Interviewer: The target is a plasmid stabilization system protein from Pseudomonadota, and the binder is a nanobody, numbered sequentially along its chain.

Target: MRLLWRPSAEEDRRAIFLYIATDNIAAAEALDDRIASCARQLLDFPGSGREGRISNTRELVIPGTRYLIVYSASQETTEIIRVLHTAQKWPPDEDSPEN

Starting design: QVQLQESGGGLVQPGGSLRLSCAASGSILTKNNVGWYRQDPGKGRELVALIKVNGKTSYAGSVKGRFTISRDNAKNTVYLEMSSLKPEDTAVYYCNAFSVTMFGRLREFWGQGTQVTVSS

Predicted structure:
């Protein structure tokens, strides 16, 4: 059973961390721990998210936050694809680099 | 080519003080949030202090009350003043300038690091 972080998801984690840290470093650390913890729980409970907006993905809202995890799960691997703010447009427009 | 450059590191006794400087060409340090990180060998980088573009500051609990981050816009320089230094503050210290949006668009620049060693 393996947990993989796609580079895009690692980039999302760092951006979220820095966004929160500009107001409160401890809060940024706590949120990042929550993101990591929820991702690890998907190893045991890969079906806990909803069917994702992109084919062959699932989405898990992180409880108590405005963030969600986009992931895929197979027999041997859970892959974290993105970590997004729930207000963020998803899937992205072709012409919108903000997504 | 734009780079951040840290200076001011060195060897200091426990209880001592140091001031680190981060300098950059152009307006990088005045147009961005700036953070100081530290890293022990074989570990990840820990953010210890941050100053926003608007001048507000934030600190990790491990350094609050002992470290002060400040910005001198005229010199395009950010400082980390460290006092009451402990052996556990020993690390390479890095300056990081960044801008980020709520939706995760991140732009950042890193320096090369400066060694701080707190030892008897």
């Amino acid at each position: 059973m393996r947990l993989l972080w796609r580079p895009s998801a690692e980039e999302d984690r760092r951006a979220i961390f820095l966004y929160i840290a500009t107001d409160n470093i401890a809060a940024a650390e706590a949120l990042d721990d929550r993101i990591a913890s929820c991702a690890r729980q998907l190893l045991d409970f890969p079906g806990s998210g909803r069917e994702g907006r992109i084919s062959n993905t699932r989405e898990l809202v992180i409880p108590g936050t405005r963030y969600l995890i986009v992931y895929s799960a197979s027999q041997e691997t859970t892959e974290i694809i993105r970590v997004l703010h729930t207000a963020q447009k998803w899937p992205p427009d072709e012409d919108s680099p903000e997504n | 080519q734009v780079q951040l450059q840290e200076s001011g590191g060195g060897l200091v006794q426990p209880g001592g003080s140091l001031r680190l400087s981060c300098a950059a060409s152009g307006s990088i340090l005045t147009k961005n949030n700036v953070g100081w990180y530290r890293q022990d060998p074989g570990k990840g980088r820990e953010l210890v202090a941050l100053i926003k573009v608007n001048g507000k500051t934030s600190y990790a609990g491990s350094v609050k009350g002992r470290f002060t981050i400040s910005r001198d816009n005229a010199k395009n320089t950010v400082y980390l003043e460290m006092s009451s230094l402990k052996p556990e503050d020993t690390a390479v210290y890095y300056c990081n300038a960044f801008s980020v949006t709520m939706f995760g668009r991140l732009r950042e620049f890193w320096g090369q690091g400066t060694q701080v060693t707190v030892s008897s």

How does it sit?

Designer: All structures and outcomes here are computed predictions, not measurements. The binder lies along the target's helical stretch from Arg14 to Ile25. Its framework Tyr37 and CDR3 Glu108 engage target Arg14, while CDR2 covers the other end. CDR3 lays hydrophobic side chains over target Ala15, Leu18 and Tyr19 and reaches His85 and Gln88.

Interviewer: Up, down or flat: how does Leu50Val affect binding?

Designer: Up, in the prediction. In CDR2, Leu50 rests against target Ala21 and Thr22; valine meets Thr22 and Ile25 instead, and binder Asn33 gains contact with Thr22. The shorter side chain may let the surfaces settle together. This mutant becomes the template, the best design so far, on which further edits are made and judged.

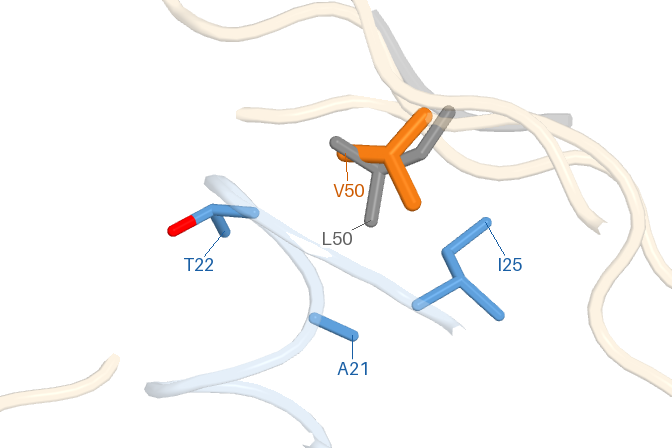
Leu50Val beside target Ala21, Thr22 and Ile25, with the old side chain gray, the new one orange and target residues blue. Here and below, any dashes link polar atoms that lie close in one sampled model; the text follows the consensus of the predictions, so the two can differ.

Interviewer: Does the mutant with Lys52Ser and Asn96Trp bind more tightly than the template?

Designer: No, predicted binding is weaker. In CDR2, serine loses the lysine's salt bridge to target Asp23 and only grazes Thr22, though binder Lys56 picks up Asp23. In CDR3, tryptophan reaches target Leu18, while binder Tyr37 loses its hydrogen bond to Arg14. Either edit could be responsible.

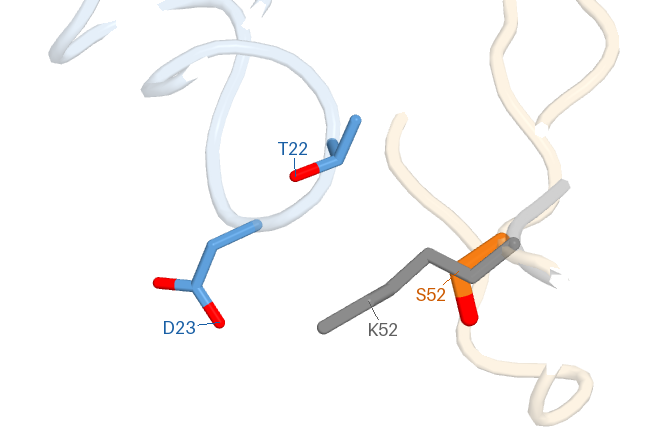
Lys52Ser with target Thr22 and Asp23.

Interviewer: Before I order Ser58Asn with Thr101Ser, do they hurt binding?

Designer: No, they're predicted to be essentially neutral. In CDR2, asparagine keeps the serine's hydrogen bond to the target's Ile25 backbone, adds one to the Asp23 backbone and touches Asn24. CDR3 position 101 skims target Tyr19 either way. The new polar contact may only repay the cost of displacing water. The template stays.

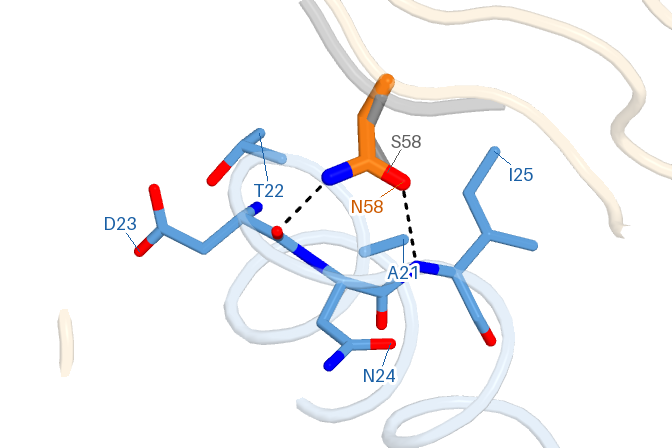
Ser58Asn with target Ala21 through Ile25.

Interviewer: Does Thr30Ser improve binding?

Designer: No, it's roughly neutral in the model, and isn't kept. Neither side chain at this CDR1 position makes lasting contact with the target.

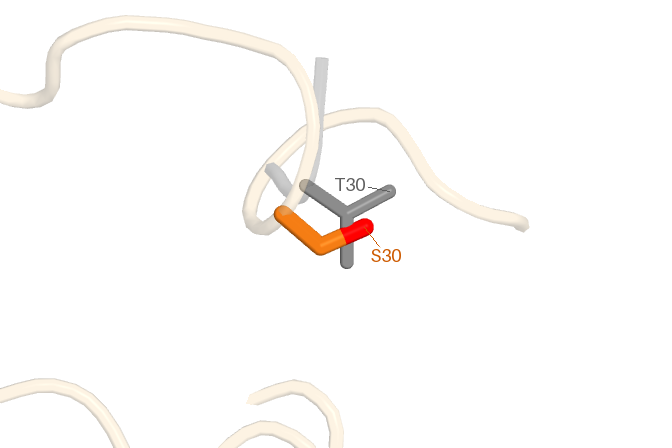
Thr30Ser, with no target residue close enough to draw.

Interviewer: Tighter or looser after Glu108Trp?

Designer: Looser, by prediction. Tryptophan lies against target Arg14 and Leu18, but the glutamate's salt bridge to Arg14 goes, as does binder Tyr37's hydrogen bond. Added bulk seems a poor substitute for a negative charge facing that arginine.

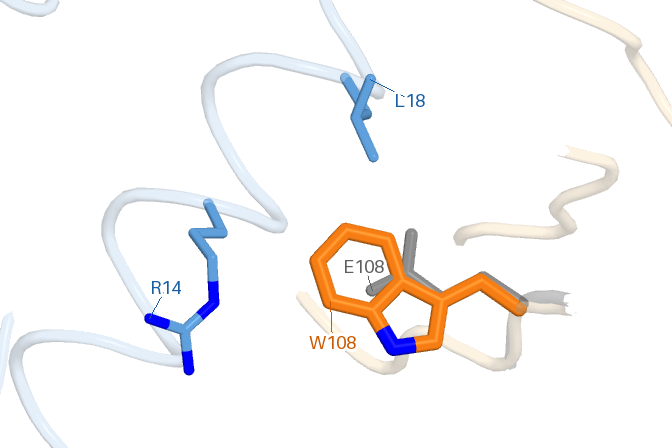
Glu108Trp with target Arg14 and Leu18.

Interviewer: Do Lys52Tyr and Ser58Lys together weaken or strengthen the grip?

Designer: They're predicted to weaken it greatly. They replace both the partner of target Asp23 and the side chain bonding to the Ile25 backbone. The mutant finds no reliable placement, so I can't describe new contacts or apportion blame.

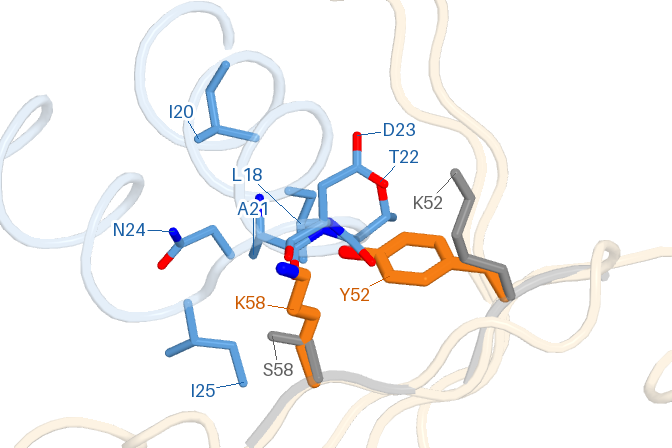
Ser58Lys and Lys52Tyr laid onto the earlier design's pose, with target Leu18 and Ile20 through Ile25.

Interviewer: Up, down or flat for Gly104Val with Arg105Leu?

Designer: Up, as computed. At CDR3 position 105, arginine only brushes target Glu98, whereas leucine sits against Ala15 and Leu18. Position 104 remains marginal to Ala15. Binder Leu106 gives up Arg14 and Ala15, and Phe103 loses its backbone hydrogen bond to Gln88. Leucine plausibly suits this nonpolar patch, though valine may also shape the loop. Both edits enter the template.

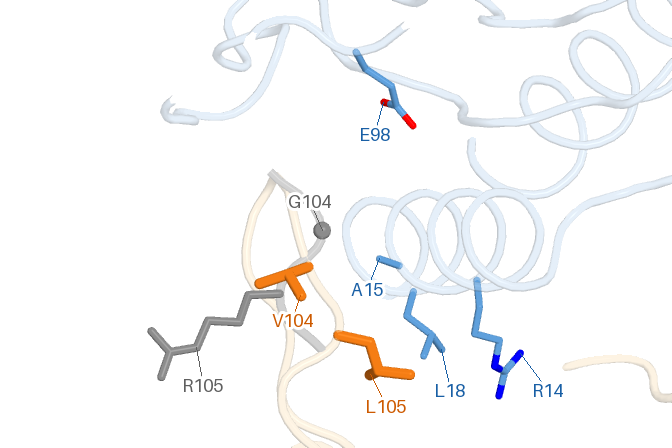
Arg105Leu and Gly104Val with target Arg14, Ala15, Leu18 and Glu98.

Interviewer: Does Phe98Arg bind more tightly than the template?

Designer: No, predicted binding is far weaker. This CDR3 phenylalanine covers target Leu18 and Thr22, and with arginine the model has no convincing docking. A charge is probably unwelcome where that ring sat.

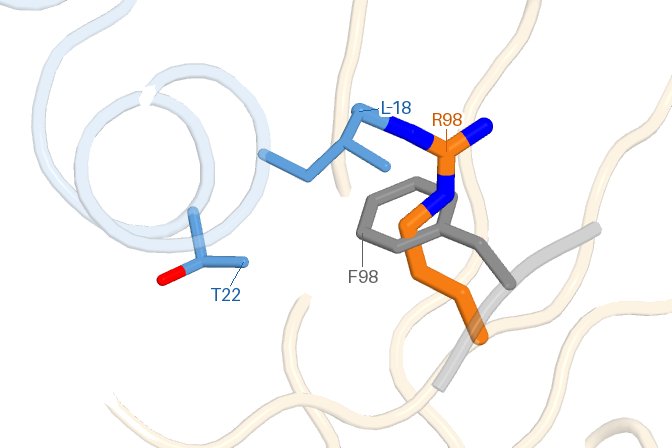
Phe98Arg with target Leu18 and Thr22.

Interviewer: Before I order Ser58Ile, does it hurt?

Designer: No, it's predicted to help. In the current template, the serine just contacts target Ile25. Isoleucine spreads across Thr22, Asp23, Asn24 and Ile25, although binder Val50 lets go of Thr22. A branched hydrophobic side chain appears to fit this end of the helix well. It joins the template.

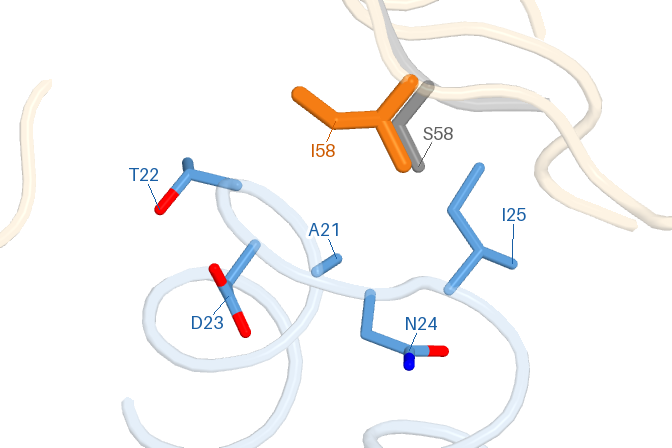
Ser58Ile with target Ala21 through Ile25.

Interviewer: Does Leu105Pro improve binding?

Designer: No, it makes predicted binding worse. Leucine's contact with target Ala15 disappears, and proline holds nothing steadily. Binder Leu106 takes up Arg14, Ala15 and Leu18, while Phe103 leaves His85. The neighboring leucine apparently can't make up the loss.

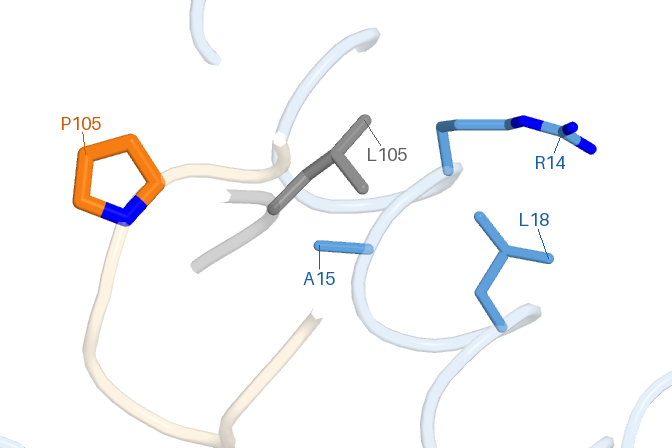
Leu105Pro with target Arg14, Ala15 and Leu18.

Interviewer: Tighter or looser after Met102Leu?

Designer: Neither, really, in the prediction. Both CDR3 side chains lie against target Tyr19 and His85, so a similarly sized hydrophobic residue seems to do the same job. Methionine stays.

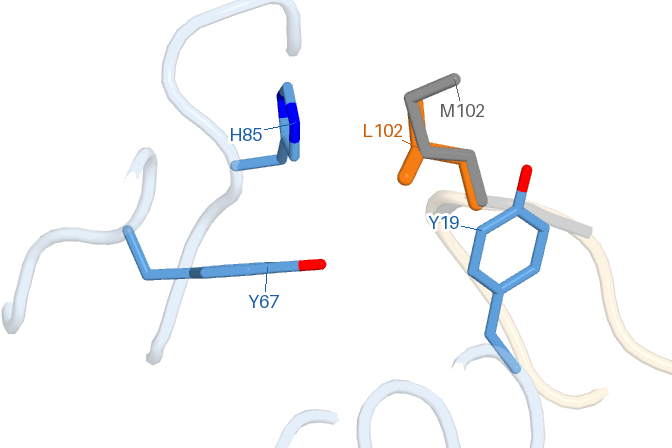
Met102Leu with target Tyr19, Tyr67 and His85.

Interviewer: Does Asn96Tyr weaken or strengthen the grip?

Designer: Neither; the modeled grip is essentially unchanged. Asparagine hardly reaches target Arg14 and Leu18. Tyrosine leans on Leu18, but binder Tyr37 loses its hydrogen bond to Arg14, as in the mutant carrying Trp96. Gain and loss may cancel, and the template keeps asparagine.

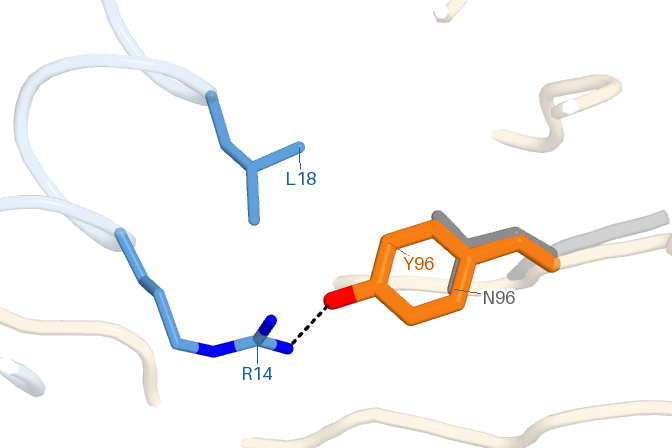
Asn96Tyr with target Arg14 and Leu18.

Interviewer: Up, down or flat for Thr101Phe?

Designer: Down, the model says. Threonine skims target Tyr19, while phenylalanine finds no lasting partner. Binder Met102 loses Tyr19 and His85, Val100 loses Ala15, and Phe103 picks up Tyr19 and Tyr67. That suggests the bulky residue rearranges CDR3 at its neighbors' expense.

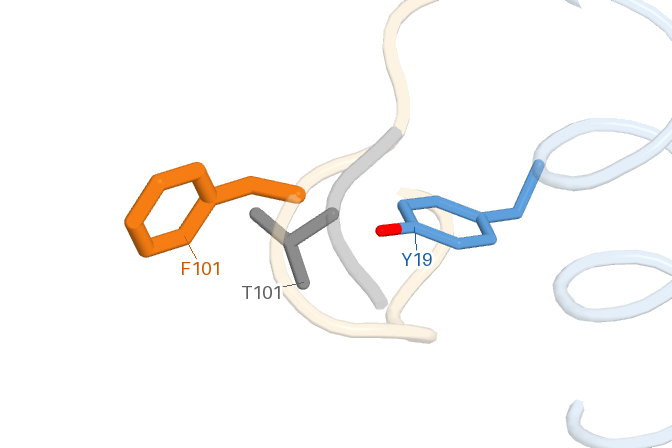
Thr101Phe with target Tyr19.

Interviewer: Does Leu105Asn bind more tightly than the template?

Designer: No, predicted binding is far weaker. Like proline, asparagine loses target Ala15, and binder Leu106 moves onto the patch. Polar chemistry probably suits this spot poorly, but the contacts don't explain why the drop is larger than with proline.

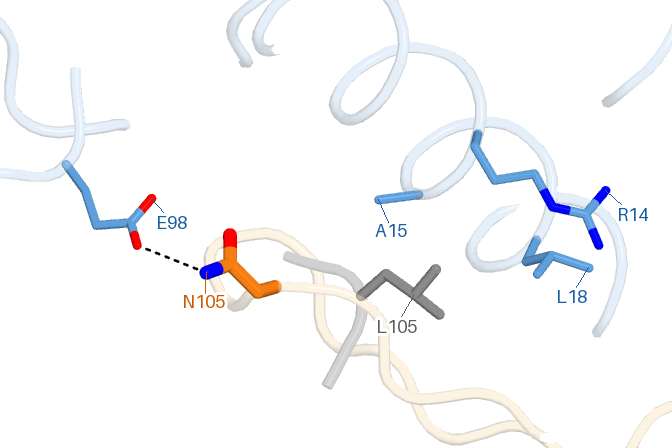
Leu105Asn with target Arg14, Ala15, Leu18 and Glu98.

Interviewer: Before I order Ile58Asn with Thr101Ser, do they hurt?

Designer: Yes, predicted binding suffers. Asparagine hydrogen-bonds to the target backbone at Asp23 and Ile25, but its packing shrinks to Asp23, even as binder Val50 regains Thr22. Position 101 still skims Tyr19. These same residues roughly matched the earlier template with Ser58, so losing isoleucine is the likely cause, though it isn't isolated here.

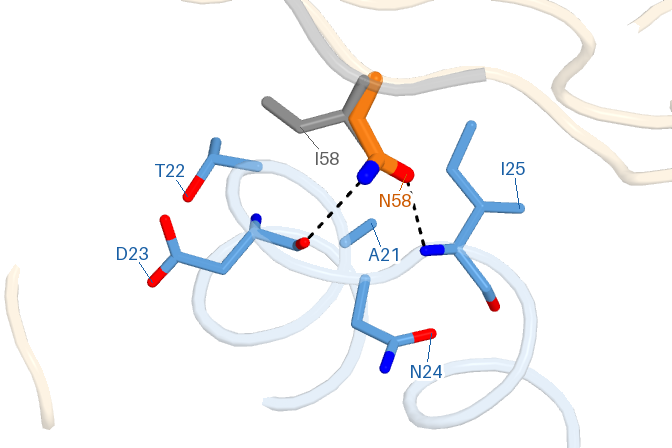
Ile58Asn with target Ala21 through Ile25.

Interviewer: Does Ile58Thr with Thr101Ile improve binding?

Designer: No, the pair makes predicted binding worse. Thr58 retains only target Asp23, while binder Val50 recovers Thr22. Ile101 has no stable contact, and binder Met102 again loses Tyr19 and His85 as Phe103 gains Tyr19, echoing Thr101Phe. Both edits could contribute.

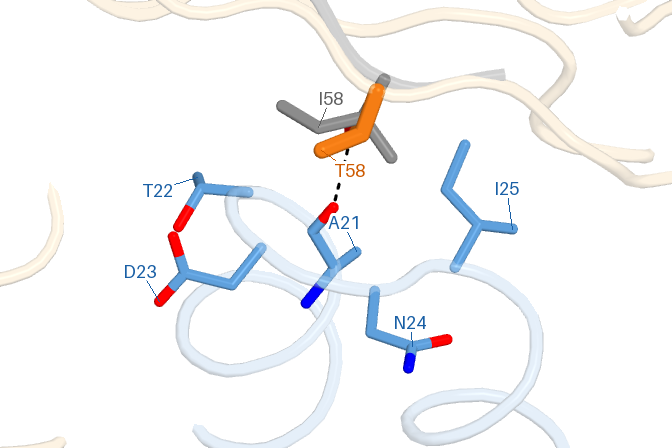
Ile58Thr with target Ala21 through Ile25.

Interviewer: Tighter or looser after Phe98Leu?

Designer: Much looser, by prediction, with no trustworthy pose. Leucine is hydrophobic yet fails to replace the ring over target Leu18 and Thr22. Taken with the arginine result, that suggests the ring's size and flat shape matter, beyond its lack of charge.

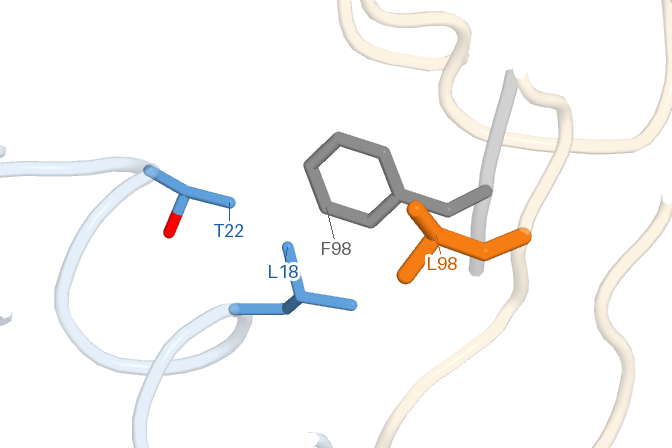
Phe98Leu with target Leu18 and Thr22.

Interviewer: Do Ile58Phe and Val104Ile weaken or strengthen the grip?

Designer: They weaken the predicted grip. Phenylalanine keeps target Thr22, Asp23 and Ile25 but misses Asn24, while position 104 still only grazes Ala15. The ring may fit less snugly than isoleucine, but the edits can't be separated. The template stands.

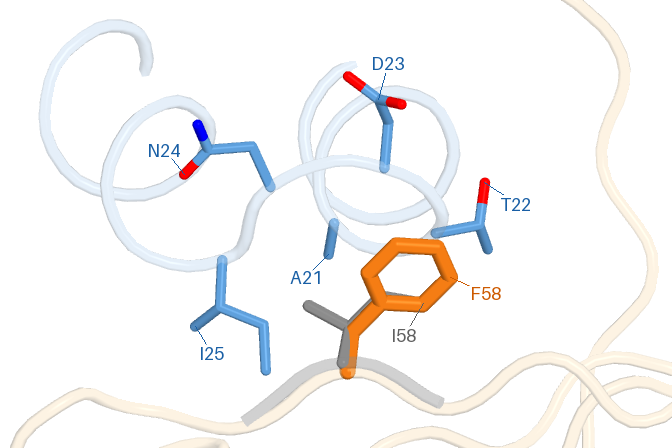
Ile58Phe with target Ala21 through Ile25.

Interviewer: Which design comes out best overall?

Designer: The one carrying Leu50Val, Ser58Ile, Gly104Val and Arg105Leu. Its predicted binding is far better than the starting design's, and its interface is modeled with confidence.

Final design: QVQLQESGGGLVQPGGSLRLSCAASGSILTKNNVGWYRQDPGKGRELVAVIKVNGKTIYAGSVKGRFTISRDNAKNTVYLEMSSLKPEDTAVYYCNAFSVTMFVLLREFWGQGTQVTVSS

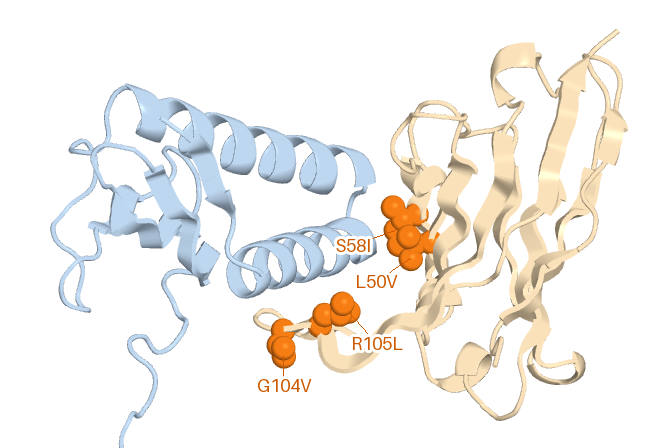
The whole final complex, with the target pale blue, the binder pale orange and side chains that differ from the start as orange spheres.

Interviewer: So what does this target want from a binder?

Designer: The predictions favor hydrophobic coverage of its helix, with an acidic partner for Arg14. On the binder, that means aromatic Phe98 over target Leu18 and Thr22, branched Ile58 across Thr22 to Ile25, Leu105 against Ala15, and Glu108 facing Arg14. Compact valine suits position 50, and methionine or leucine serves at 102, against target Tyr19 and His85. Binder Tyr37, Leu47, Lys52, Val100 and Phe103 complete the interface, though none is tested alone.

The predictions argue against replacing the ring at 98, trading the charge at 108 for bulk, putting proline or asparagine at 105, or enlarging 101. Extra hydrogen bonds at 58 appear to be no substitute for isoleucine's close fit.